Student: The target is the TATA-box-binding protein from Methanomicrobiales.

Target sequence: MRKLEIVNVVATGTLTESLDLEKLHQNLPGTVKSTSHWLKYRLPENNKYIAFYKSGKFLLTGKDVLDKQDELCARILDILRKADVAYTLDHLTINNIVCKTSVKLNKSLDVIIEQADPKKGSYEPEQFPGLIYKDWGVSFLLFSSGSVIITGAKKIEESQNGFNNFVQFLSKI

Starting binder: NKEDELKKLQARAFKAISDNIKKIAKKAGGKPGAKDEDEFLDAFIDLIFDFFAEVFEKLDRLEEELEEEEEEEEEEEEQ

The two are predicted to dock like this:
């Protein structure tokens, strides 16, 4: 069974209070105003983005979010505390997991898409070189090299289950 | 009711990535050819972040609108 590499996770943190975005922007160098409702900030250590929202939500991203939730949340709270805009996190929710892996292809993508349910699969190489397949609660991007990107899961087990079924599907073509 | 509408929008926000995966992939990948797959993956990840950021901005604005409507209704009932 091939192991999946987590390449990104998107999570939403909900703070117990709203954020004064003007004060945050003034006190945290490197924030960029996107609209009156959110600021963009790039964590220097992993080069991934955080979005801070007026409502007191934030988007947290990174390949290590699943493994280091408490550590990353503590770092976000330290940033917000030093900017004097927030102190307490209510909860964190995982929104999306992106994985990569590979398969050995015995058939072309054209052959594979012919065998796929047209409601689930699409392959339009003039517009995008990968075959797109949706099933088992996740989405797959399959390239002619055999590279696979899996997205849409909220738990890694969903990504693994989807991939196992995708391999089974490919084996029957 | 408004709480149910907010929950439906939150569910739609999550589903919106799935419904837009082809558009996101096309924007990240461009035309077929010798494009570096690692370059594609980096762009794809960045676009997913941007998509979630935009979706949560819409949710944030809707929450604000619902709170304003509740305040107006409470003021009218108090009179």
């Amino acid at each position: 069974m091939r192991k999946l590499e987590i390449v990104n996770v998107v999570a939403t943190g909900t703070l117990t209070e709203s954020l004064d975005l003007e004060k945050l922007h003034q006190n945290l160098p490197g924030t960029v105003k996107s609209t009156s409702h959110w600021l963009k900030y790039r964590l220097p250590e992993n080069n991934k983005y955080i979005a801070f929202y007026k409502s007191g939500k934030f988007l947290l991203t990174g390949k290590d979010v699943l493994d280091k939730q408490d550590e990353l949340c503590a770092r976000i709270l330290d940033i917000l505390r030093k900017a004097d805009v927030a102190y307490t996190l209510d909860h964190l929710t995982i929104n999306n997991i992106v994985c990569k892996t590979s398969v050995k292809l015995n058939k072309s993508l054209d052959v594979i898409i012919e065998q796929a349910d047209p409601k689930k699969g699409s392959y339009e190489p003039e517009q995008f070189p990968g075959l797109i397949y949706k099933d088992w609660g996740v989405s797959f991007l399959l390239f002619s090299s055999g590279s696979v990107i899996i997205t849409g899961a909220k738990k890694i087990e969903e990504s693994q289950n989807g991939f196992n079924n995708f391999v089974q599907f490919l084996s029957k073509i | 009711n408004k709480e149910d509408e907010l929950k439906k929008l939150q569910a739609r926000a999550f589903k919106a990535i799935s419904d837009n995966i082809k558009k996101i992939a096309k924007k990240a990948g461009g035309k077929p050819g010798a494009k570096d797959e690692d370059e594609f993956l980096d762009a794809f990840i960045d676009l997913i972040f941007d998509f979630f950021a935009e979706v949560f901005e819409k949710l944030d604005r809707l929450e604000e609108e619902l709170e304003e409507e509740e305040e107006e209704e409470e003021e009218e009932e108090e009179q």

Tutor: Every structure and binding outcome here is computed rather than measured.

Student: Round one changes the binder's Phe14 to Ile, Phe52 to Leu, Arg61 to Phe and Glu63 to Lys. What is the expected outcome against the starting design?

Tutor: Binding is likely much impaired, with no reliable pose. Originally, Phe14 in helix 1 touches the target's Asn95 and Lys154. In helix 2, Phe52 covers target Val10, Asn95 and Asn96, Arg61 meets His37, and Glu63 pairs with Lys57. Smaller side chains and a reversed charge could both contribute.

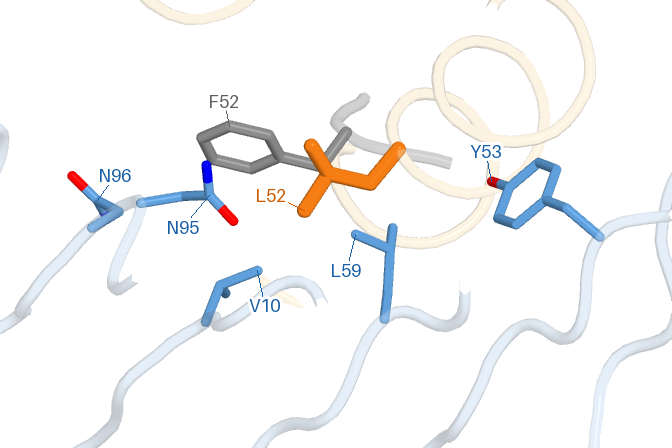
Phe52 to Leu, overlaid on the earlier pose near target Val10, Asn95 and Asn96, with the old side chain gray, the new orange and target residues blue. In every panel, a dashed line is a polar contact in that particular model; some don't hold up in repeat predictions, and the text doesn't count them.

Student: Would Ala25 to Thr, Phe56 to Gln, Arg61 to Ile and Leu62 to Ser outcompete the running best?

Tutor: No, the variant is predicted to lose badly and finds no dependable pose. Ala25, in helix 1, normally nestles against the target's Phe128 and Leu141, while Phe56, in helix 2, covers Thr12, Tyr53 and Leu59. Arg61 changes again, and Leu62 has no lasting contact. No single culprit can be identified.

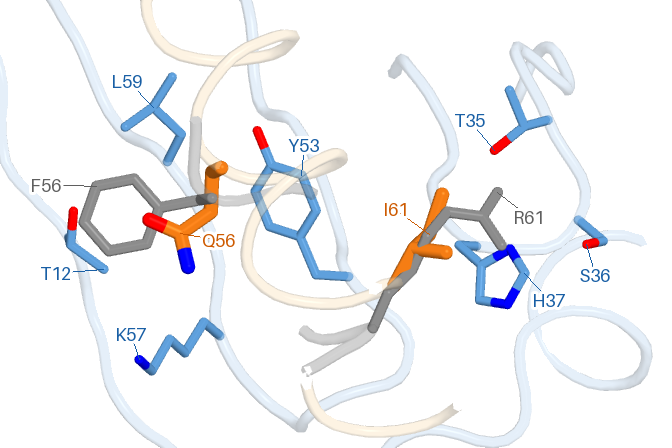
Phe56 to Gln and Arg61 to Ile, near target Thr12, His37, Tyr53 and Leu59.

Student: Do Ile48 to Ser and Asp60 to Thr, both in helix 2, improve or worsen binding?

Tutor: They worsen predicted binding greatly, leaving the placement uncertain. Asp60 hydrogen-bonds to the target's His37 and Ser55, and threonine may be too short to substitute. Ile48 only grazes target Val10 and Val98, but serine could weaken the helix or its hydrophobic face.

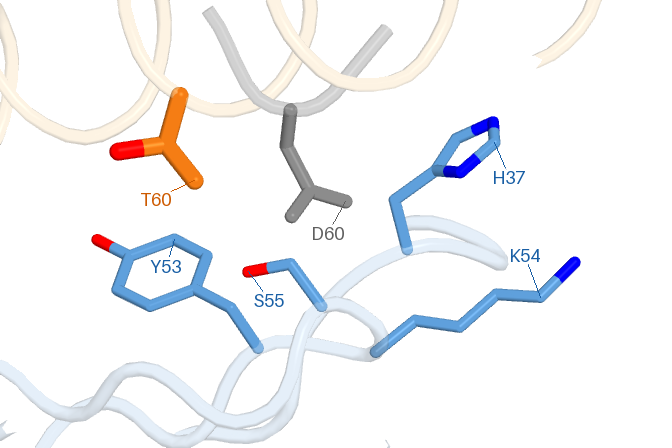
Asp60 to Thr, near target His37 and Ser55.

Student: Are Phe14 to Met and Glu57 to Lys harmful or helpful?

Tutor: Neither; they look roughly neutral in the model. Met14 only brushes the target residues that Phe14 touches. The binder's new Lys57, in helix 2, still leans on target Trp38 but loses glutamate's hydrogen bonds to it and Thr35, suggesting those bonds are dispensable.

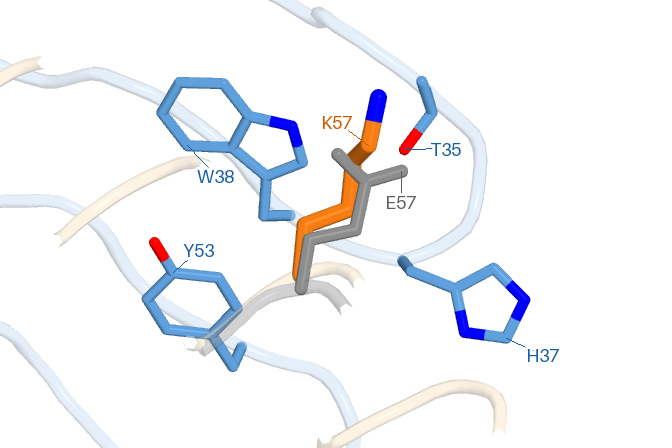
Glu57 to Lys, near target Thr35 and Trp38.

Student: How do Asp19 to Asn, Asp46 to Ile, Phe56 to Trp and Glu64 to Asp alter the interaction?

Tutor: It is predicted to be greatly diminished, with no credible pose. Both original aspartates are peripheral. Tryptophan might crowd the target's Tyr53 and Leu59, and shortening Glu64, in helix 2, might break its links to target His37 and Lys54. The starting design remains the running best.

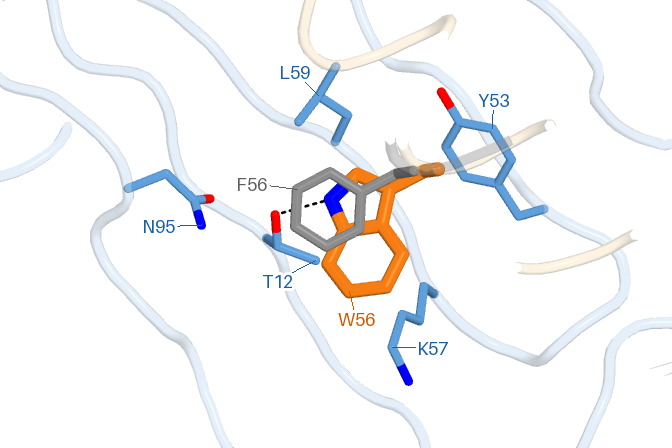
Phe56 to Trp, near target Thr12, Tyr53 and Leu59.

Student: What is expected of Phe49 to Asp and Ala53 to Val?

Tutor: Binding is likely improved, and both changes carry forward. They sit in the middle of helix 2. Phe49 lies against the target's Lys40, Tyr49 and Thr61, whereas Asp49 hydrogen-bonds to Asn8 and Thr61. Val53 keeps alanine's contacts with target Trp38 and Tyr53 and also reaches Tyr49 and Leu59. Polar pairing and fuller hydrophobic packing may both help.

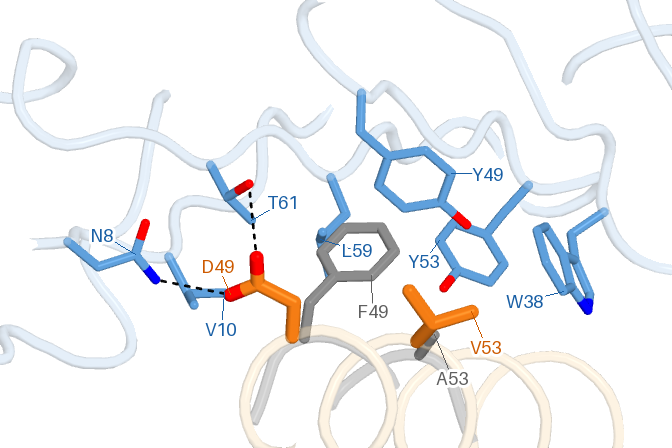
Phe49 to Asp and Ala53 to Val, near target Asn8, Trp38, Leu59 and Thr61.

Student: Would Lys22 to Arg, Lys26 to Ala, Leu41 to Ile and Asp49 to Asn outcompete this running best?

Tutor: Plausibly not; the predictions are evenly matched. In helix 1, both lysines' salt bridges to the target's Glu124 disappear. Ile41, in helix 2, trades target Val7 for Lys100, and Asn49 still bonds to Asn8. A new salt bridge between binder Asp38 and target Lys100 may offset the losses.

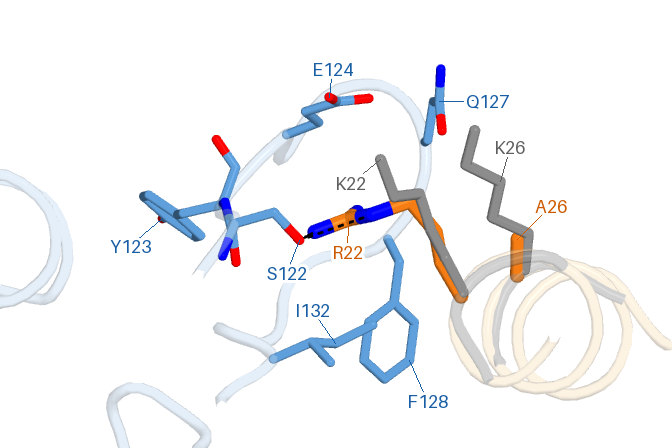
Lys22 to Arg and Lys26 to Ala, near target Ser122, Glu124 and Gln127.

Student: Do Phe14 to Asn, Asp38 to Trp, Ile45 to Pro and Glu57 to Trp improve or worsen binding?

Tutor: They worsen it sharply in the prediction. Asn14 still meets the target's Lys154, Trp57 spreads over His37 and Trp38, and the binder's Trp38 finds no steady partner. Proline is my main suspect because it tends to distort helices, and both position 45 and binder Leu41 lose touch with target Val7.

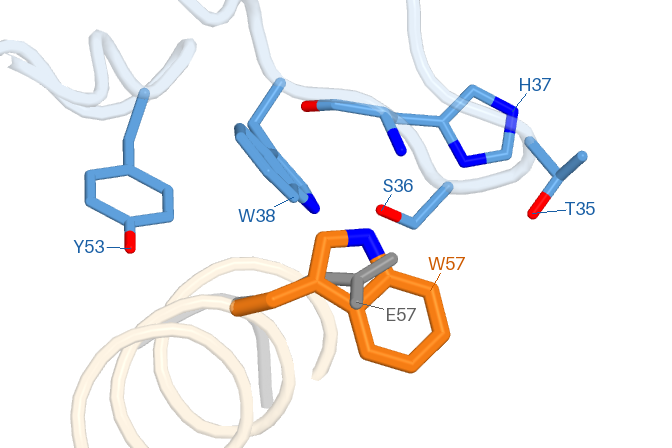
Glu57 to Trp, near target Ser36, His37 and Trp38.

Student: Are Lys31 to Arg, Phe52 to Leu, Phe56 to Ser and Arg61 to His harmful or helpful?

Tutor: Very harmful, by prediction, with no trustworthy pose. Lys31, in the loop, hardly reaches the target. Shrinking both phenylalanines probably uncovers the target's strand surface around Val10, Thr12 and Leu59, although replacing Arg61 could also matter.

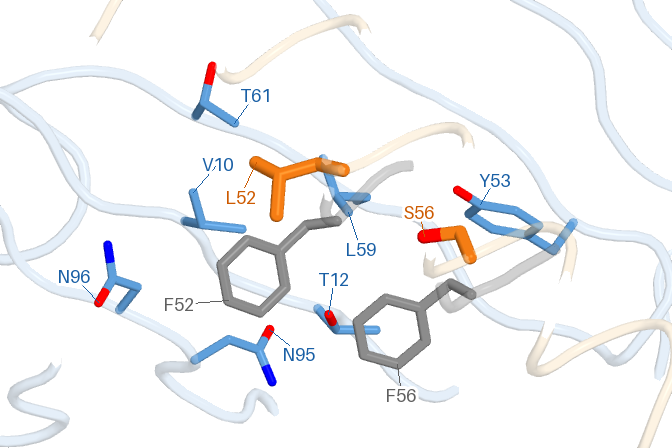
Phe52 to Leu and Phe56 to Ser, overlaid on the earlier pose near target Val10, Thr12 and Leu59.

Student: How do Lys26 to Arg and Asp60 to Glu alter the interaction?

Tutor: They leave its predicted strength about the same. Arg26 touches the target's Gln127 without lysine's polar bonds. Glu60 loses the hydrogen bond to target His37 but bonds to Ser55 and the backbone of Lys54 and Ser55, so a longer acid seems to suit this loop too.

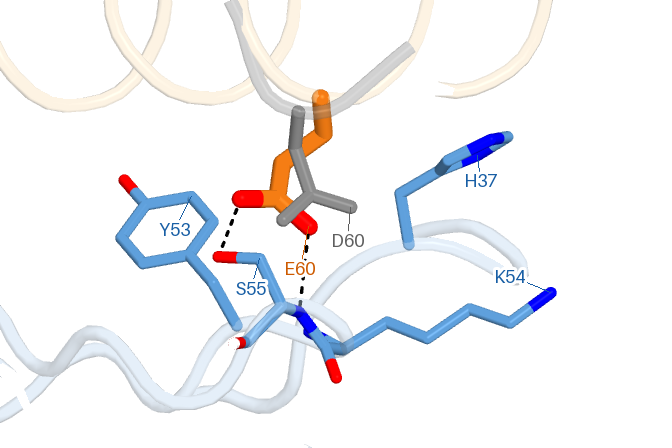
Asp60 to Glu, near target His37, Lys54 and Ser55.

Student: What is the expected outcome of Ser18 to Leu and Lys26 to Tyr, both in helix 1?

Tutor: Likely comparable to the running best. Leu18 swaps a backbone hydrogen bond with the target's Lys134 for packing against Gly137, Val138 and Gly152. Tyr26 replaces the salt bridge to target Glu124 with a hydrogen bond and reaches Phe128 and Ile132. The exchanges apparently balance.

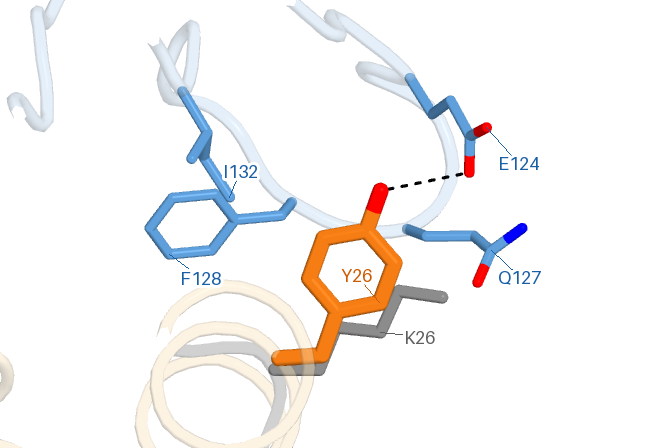
Lys26 to Tyr, near target Glu124, Phe128 and Ile132.

Student: Would Lys26 to Ser, Leu41 to Met, Glu57 to Gln and Glu64 to Gln outcompete the running best?

Tutor: Probably not; they come out level in the model. Met41 preserves leucine's packing on the target's Val7 and Ile149, and Gln57 bonds to Trp38 instead of Thr35. Ser26 and Gln64 give up salt bridges to target Glu124 and Lys54, which suggests those pairs add little.

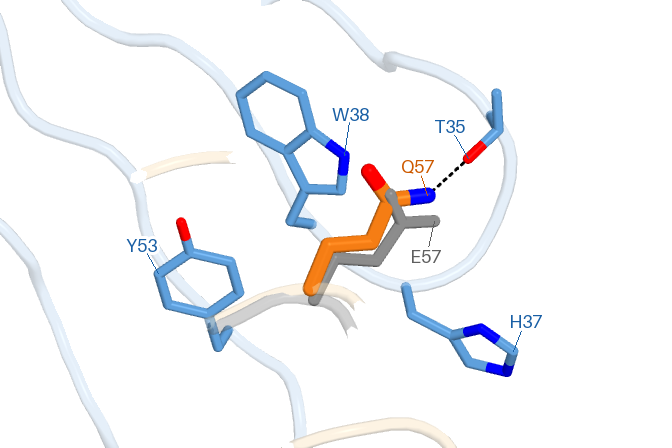
Glu57 to Gln, near target Thr35 and Trp38.

Student: Do Ser18 to Asn, Ile45 to His, Asp60 to Leu and Glu64 to Trp improve or worsen binding?

Tutor: Predicted binding is far worse, and no convincing pose emerges. Leucine cannot make Asp60's side-chain hydrogen bonds to the target's His37 and Ser55, and histidine puts a polar ring where Ile45 meets Val7. Either could hurt, as could the other changes.

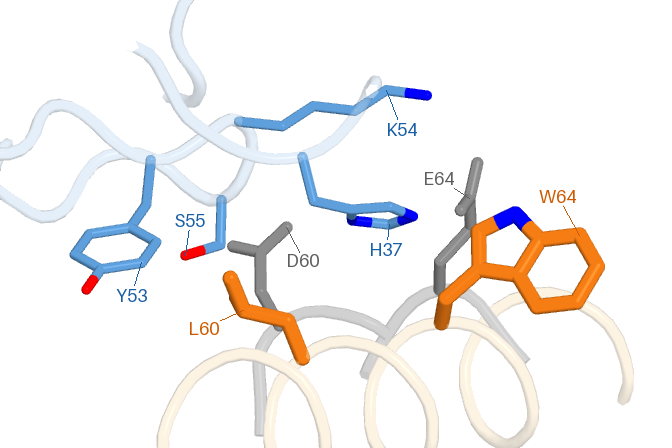
Asp60 to Leu and Glu64 to Trp, overlaid on the earlier pose near target His37, Lys54 and Ser55.

Student: Are Phe44 to His, Ile45 to Val, Asp49 to Lys and Glu64 to Ser harmful or helpful?

Tutor: They are predicted to be very harmful, leaving the pose unresolved. Phe44, in helix 2, covers the target's Leu141, Ile149 and Thr151, a largely hydrophobic patch that histidine may suit poorly. Lysine probably cannot reproduce Asp49's bonds to target Asn8 and Thr61 either.

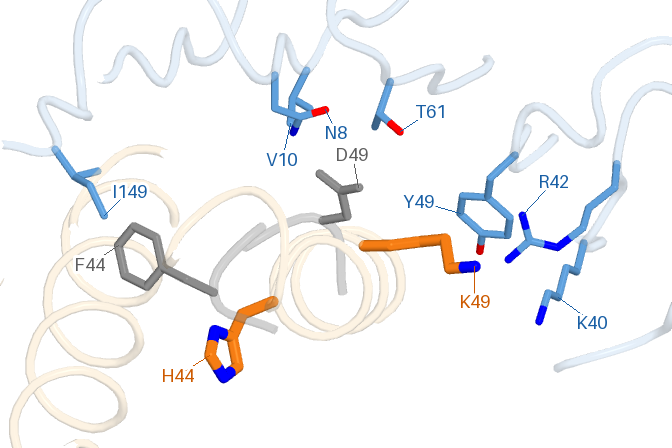
Asp49 to Lys and Phe44 to His, overlaid on the earlier pose near target Asn8, Thr61 and Ile149.

Student: How do Asp19 to Glu, Phe40 to Trp, Glu63 to Gln and Glu64 to Val alter the interaction?

Tutor: The modelled strength is essentially unaltered. Trp40, in helix 2, covers the same target residues as phenylalanine: Phe128, Leu141, Phe143 and Ile149. That patch apparently accepts either large ring. Glu19 stays peripheral, while Gln63 and Val64 exchange salt bridges for contact with target Ser55.

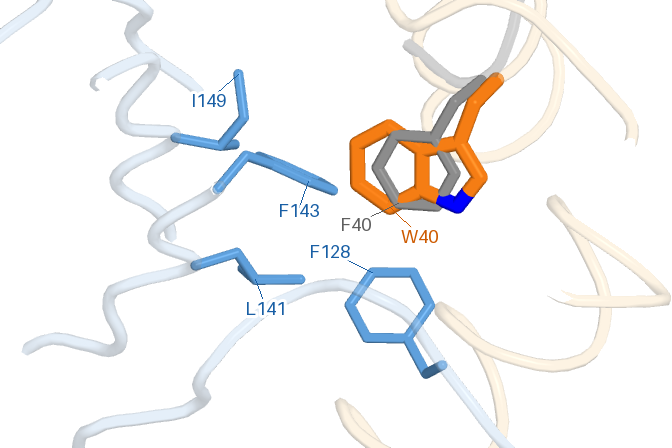
Phe40 to Trp, near target Phe128, Leu141, Phe143 and Ile149.

Student: What is expected of Gly29 to Tyr, Gly30 to Asn, Glu57 to Leu and Glu64 to Val?

Tutor: Binding is likely improved, and this becomes the running best. At the end of helix 1, Tyr29 rests on the target's Phe128 and Pro129, where glycine offers no steady contact. Asn30 has no lasting partner. Leu57 lies against target Trp38, and Val64 against His37, Lys54 and Ser55, both without glutamate's polar bonds. Added hydrophobic contact may explain the gain, though Val64 also appears in the preceding neutral round.

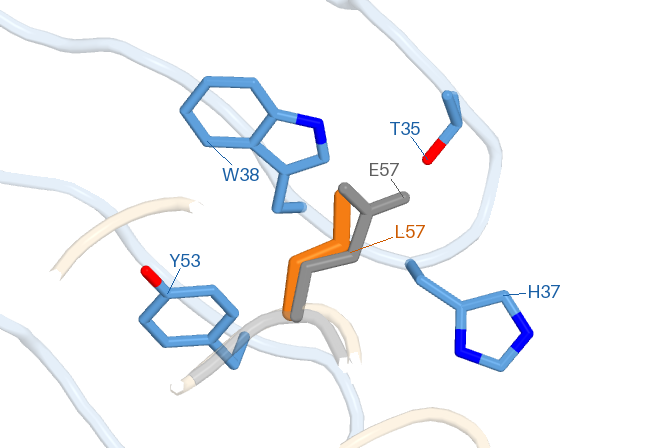
Glu57 to Leu, near target Thr35 and Trp38.

Student: Would Phe14 to Tyr, Lys26 to Ala, Tyr29 to Lys and Phe40 to Val outcompete it?

Tutor: No, that variant would plausibly lose. Val40 keeps the target's Phe128 but no longer reaches Leu141, Phe143 or Ile149, which may be the main cost. Lys29 still touches target Phe128 and Pro129, Tyr14 gains a hydrogen bond to Asn95, and Ala26 has already appeared in a neutral variant.

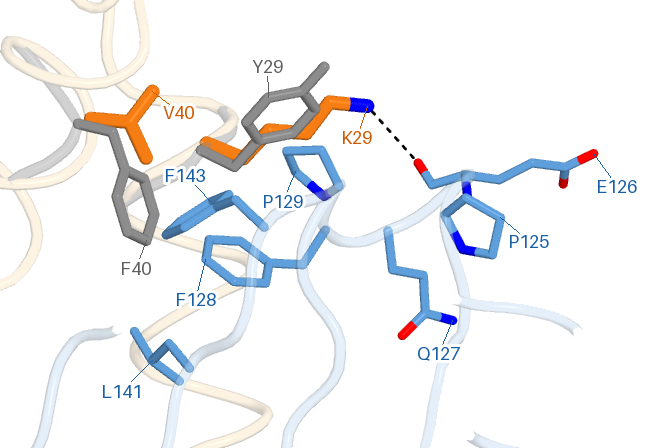
Tyr29 to Lys and Phe40 to Val, near target Phe128, Pro129, Leu141 and Phe143.

Student: Do Ile17 to Val and Phe56 to Gln improve or worsen binding?

Tutor: Neither; the prediction is neutral. Val17, in helix 1, gains contact with the target's Thr151. Gln56 loses target Thr12 and Asn95 but keeps Tyr53 and Leu59 and adds Lys57. So the ring is dispensable in this setting, and Gln56 need not be the cause of round two's loss.

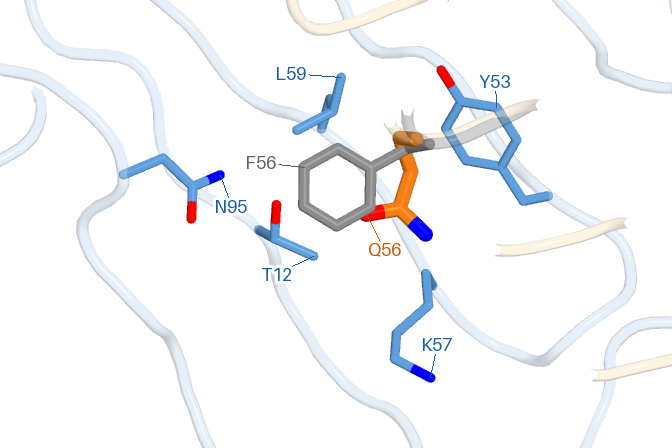
Phe56 to Gln, near target Tyr53, Lys57 and Leu59.

Student: Which design is best overall?

Tutor: The one from round sixteen, carrying Gly29 to Tyr, Gly30 to Asn, Phe49 to Asp, Ala53 to Val, Glu57 to Leu and Glu64 to Val. It is predicted to bind better than the start, with a confidently modelled interface.

Final binder: NKEDELKKLQARAFKAISDNIKKIAKKAYNKPGAKDEDEFLDAFIDLIDDFFVEVFLKLDRLEVELEEEEEEEEEEEEQ

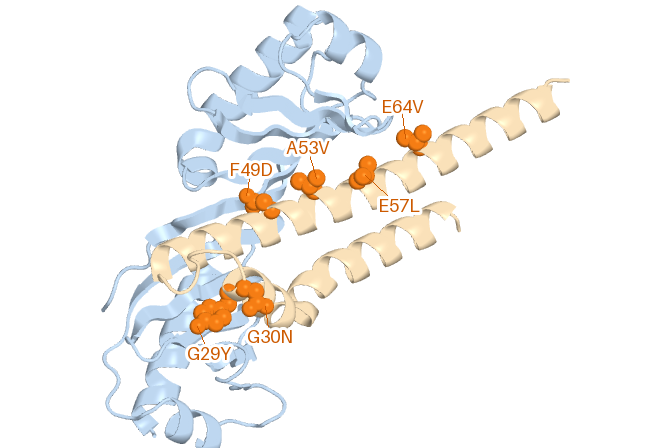
The final complex, with the target pale blue, the binder pale orange and side chains that differ from the start as orange spheres.

Student: What does this target want from a binder?

Tutor: The predictions favor a hydrophobic face along helix 2, interrupted by well-placed polar groups. Binder position 40 suits a large aromatic over the target's Phe128, Leu141 and Phe143. Phe44, Ile45 and Phe52 continue the cover across target Ile149, Val7 and Val10, and position 41 accepts leucine, isoleucine or methionine. Val53 and Leu57 fit against target Trp38, and Tyr29 extends the packing to Pro129.

For polar contacts, they favor aspartate or asparagine at binder position 49, facing the target's Asn8, and an acid at 60, facing Ser55. Binder positions 26, 57 and 64 tolerate varied side chains, and their polar bonds look expendable.

They disfavor proline within helix 2, shrinking Phe40 or Phe52, histidine at 44 or 45, lysine at 49, and losing the acid at 60. Every variant replacing Arg61 also fares badly. Since changes always come in groups, these preferences remain inferences about individual positions.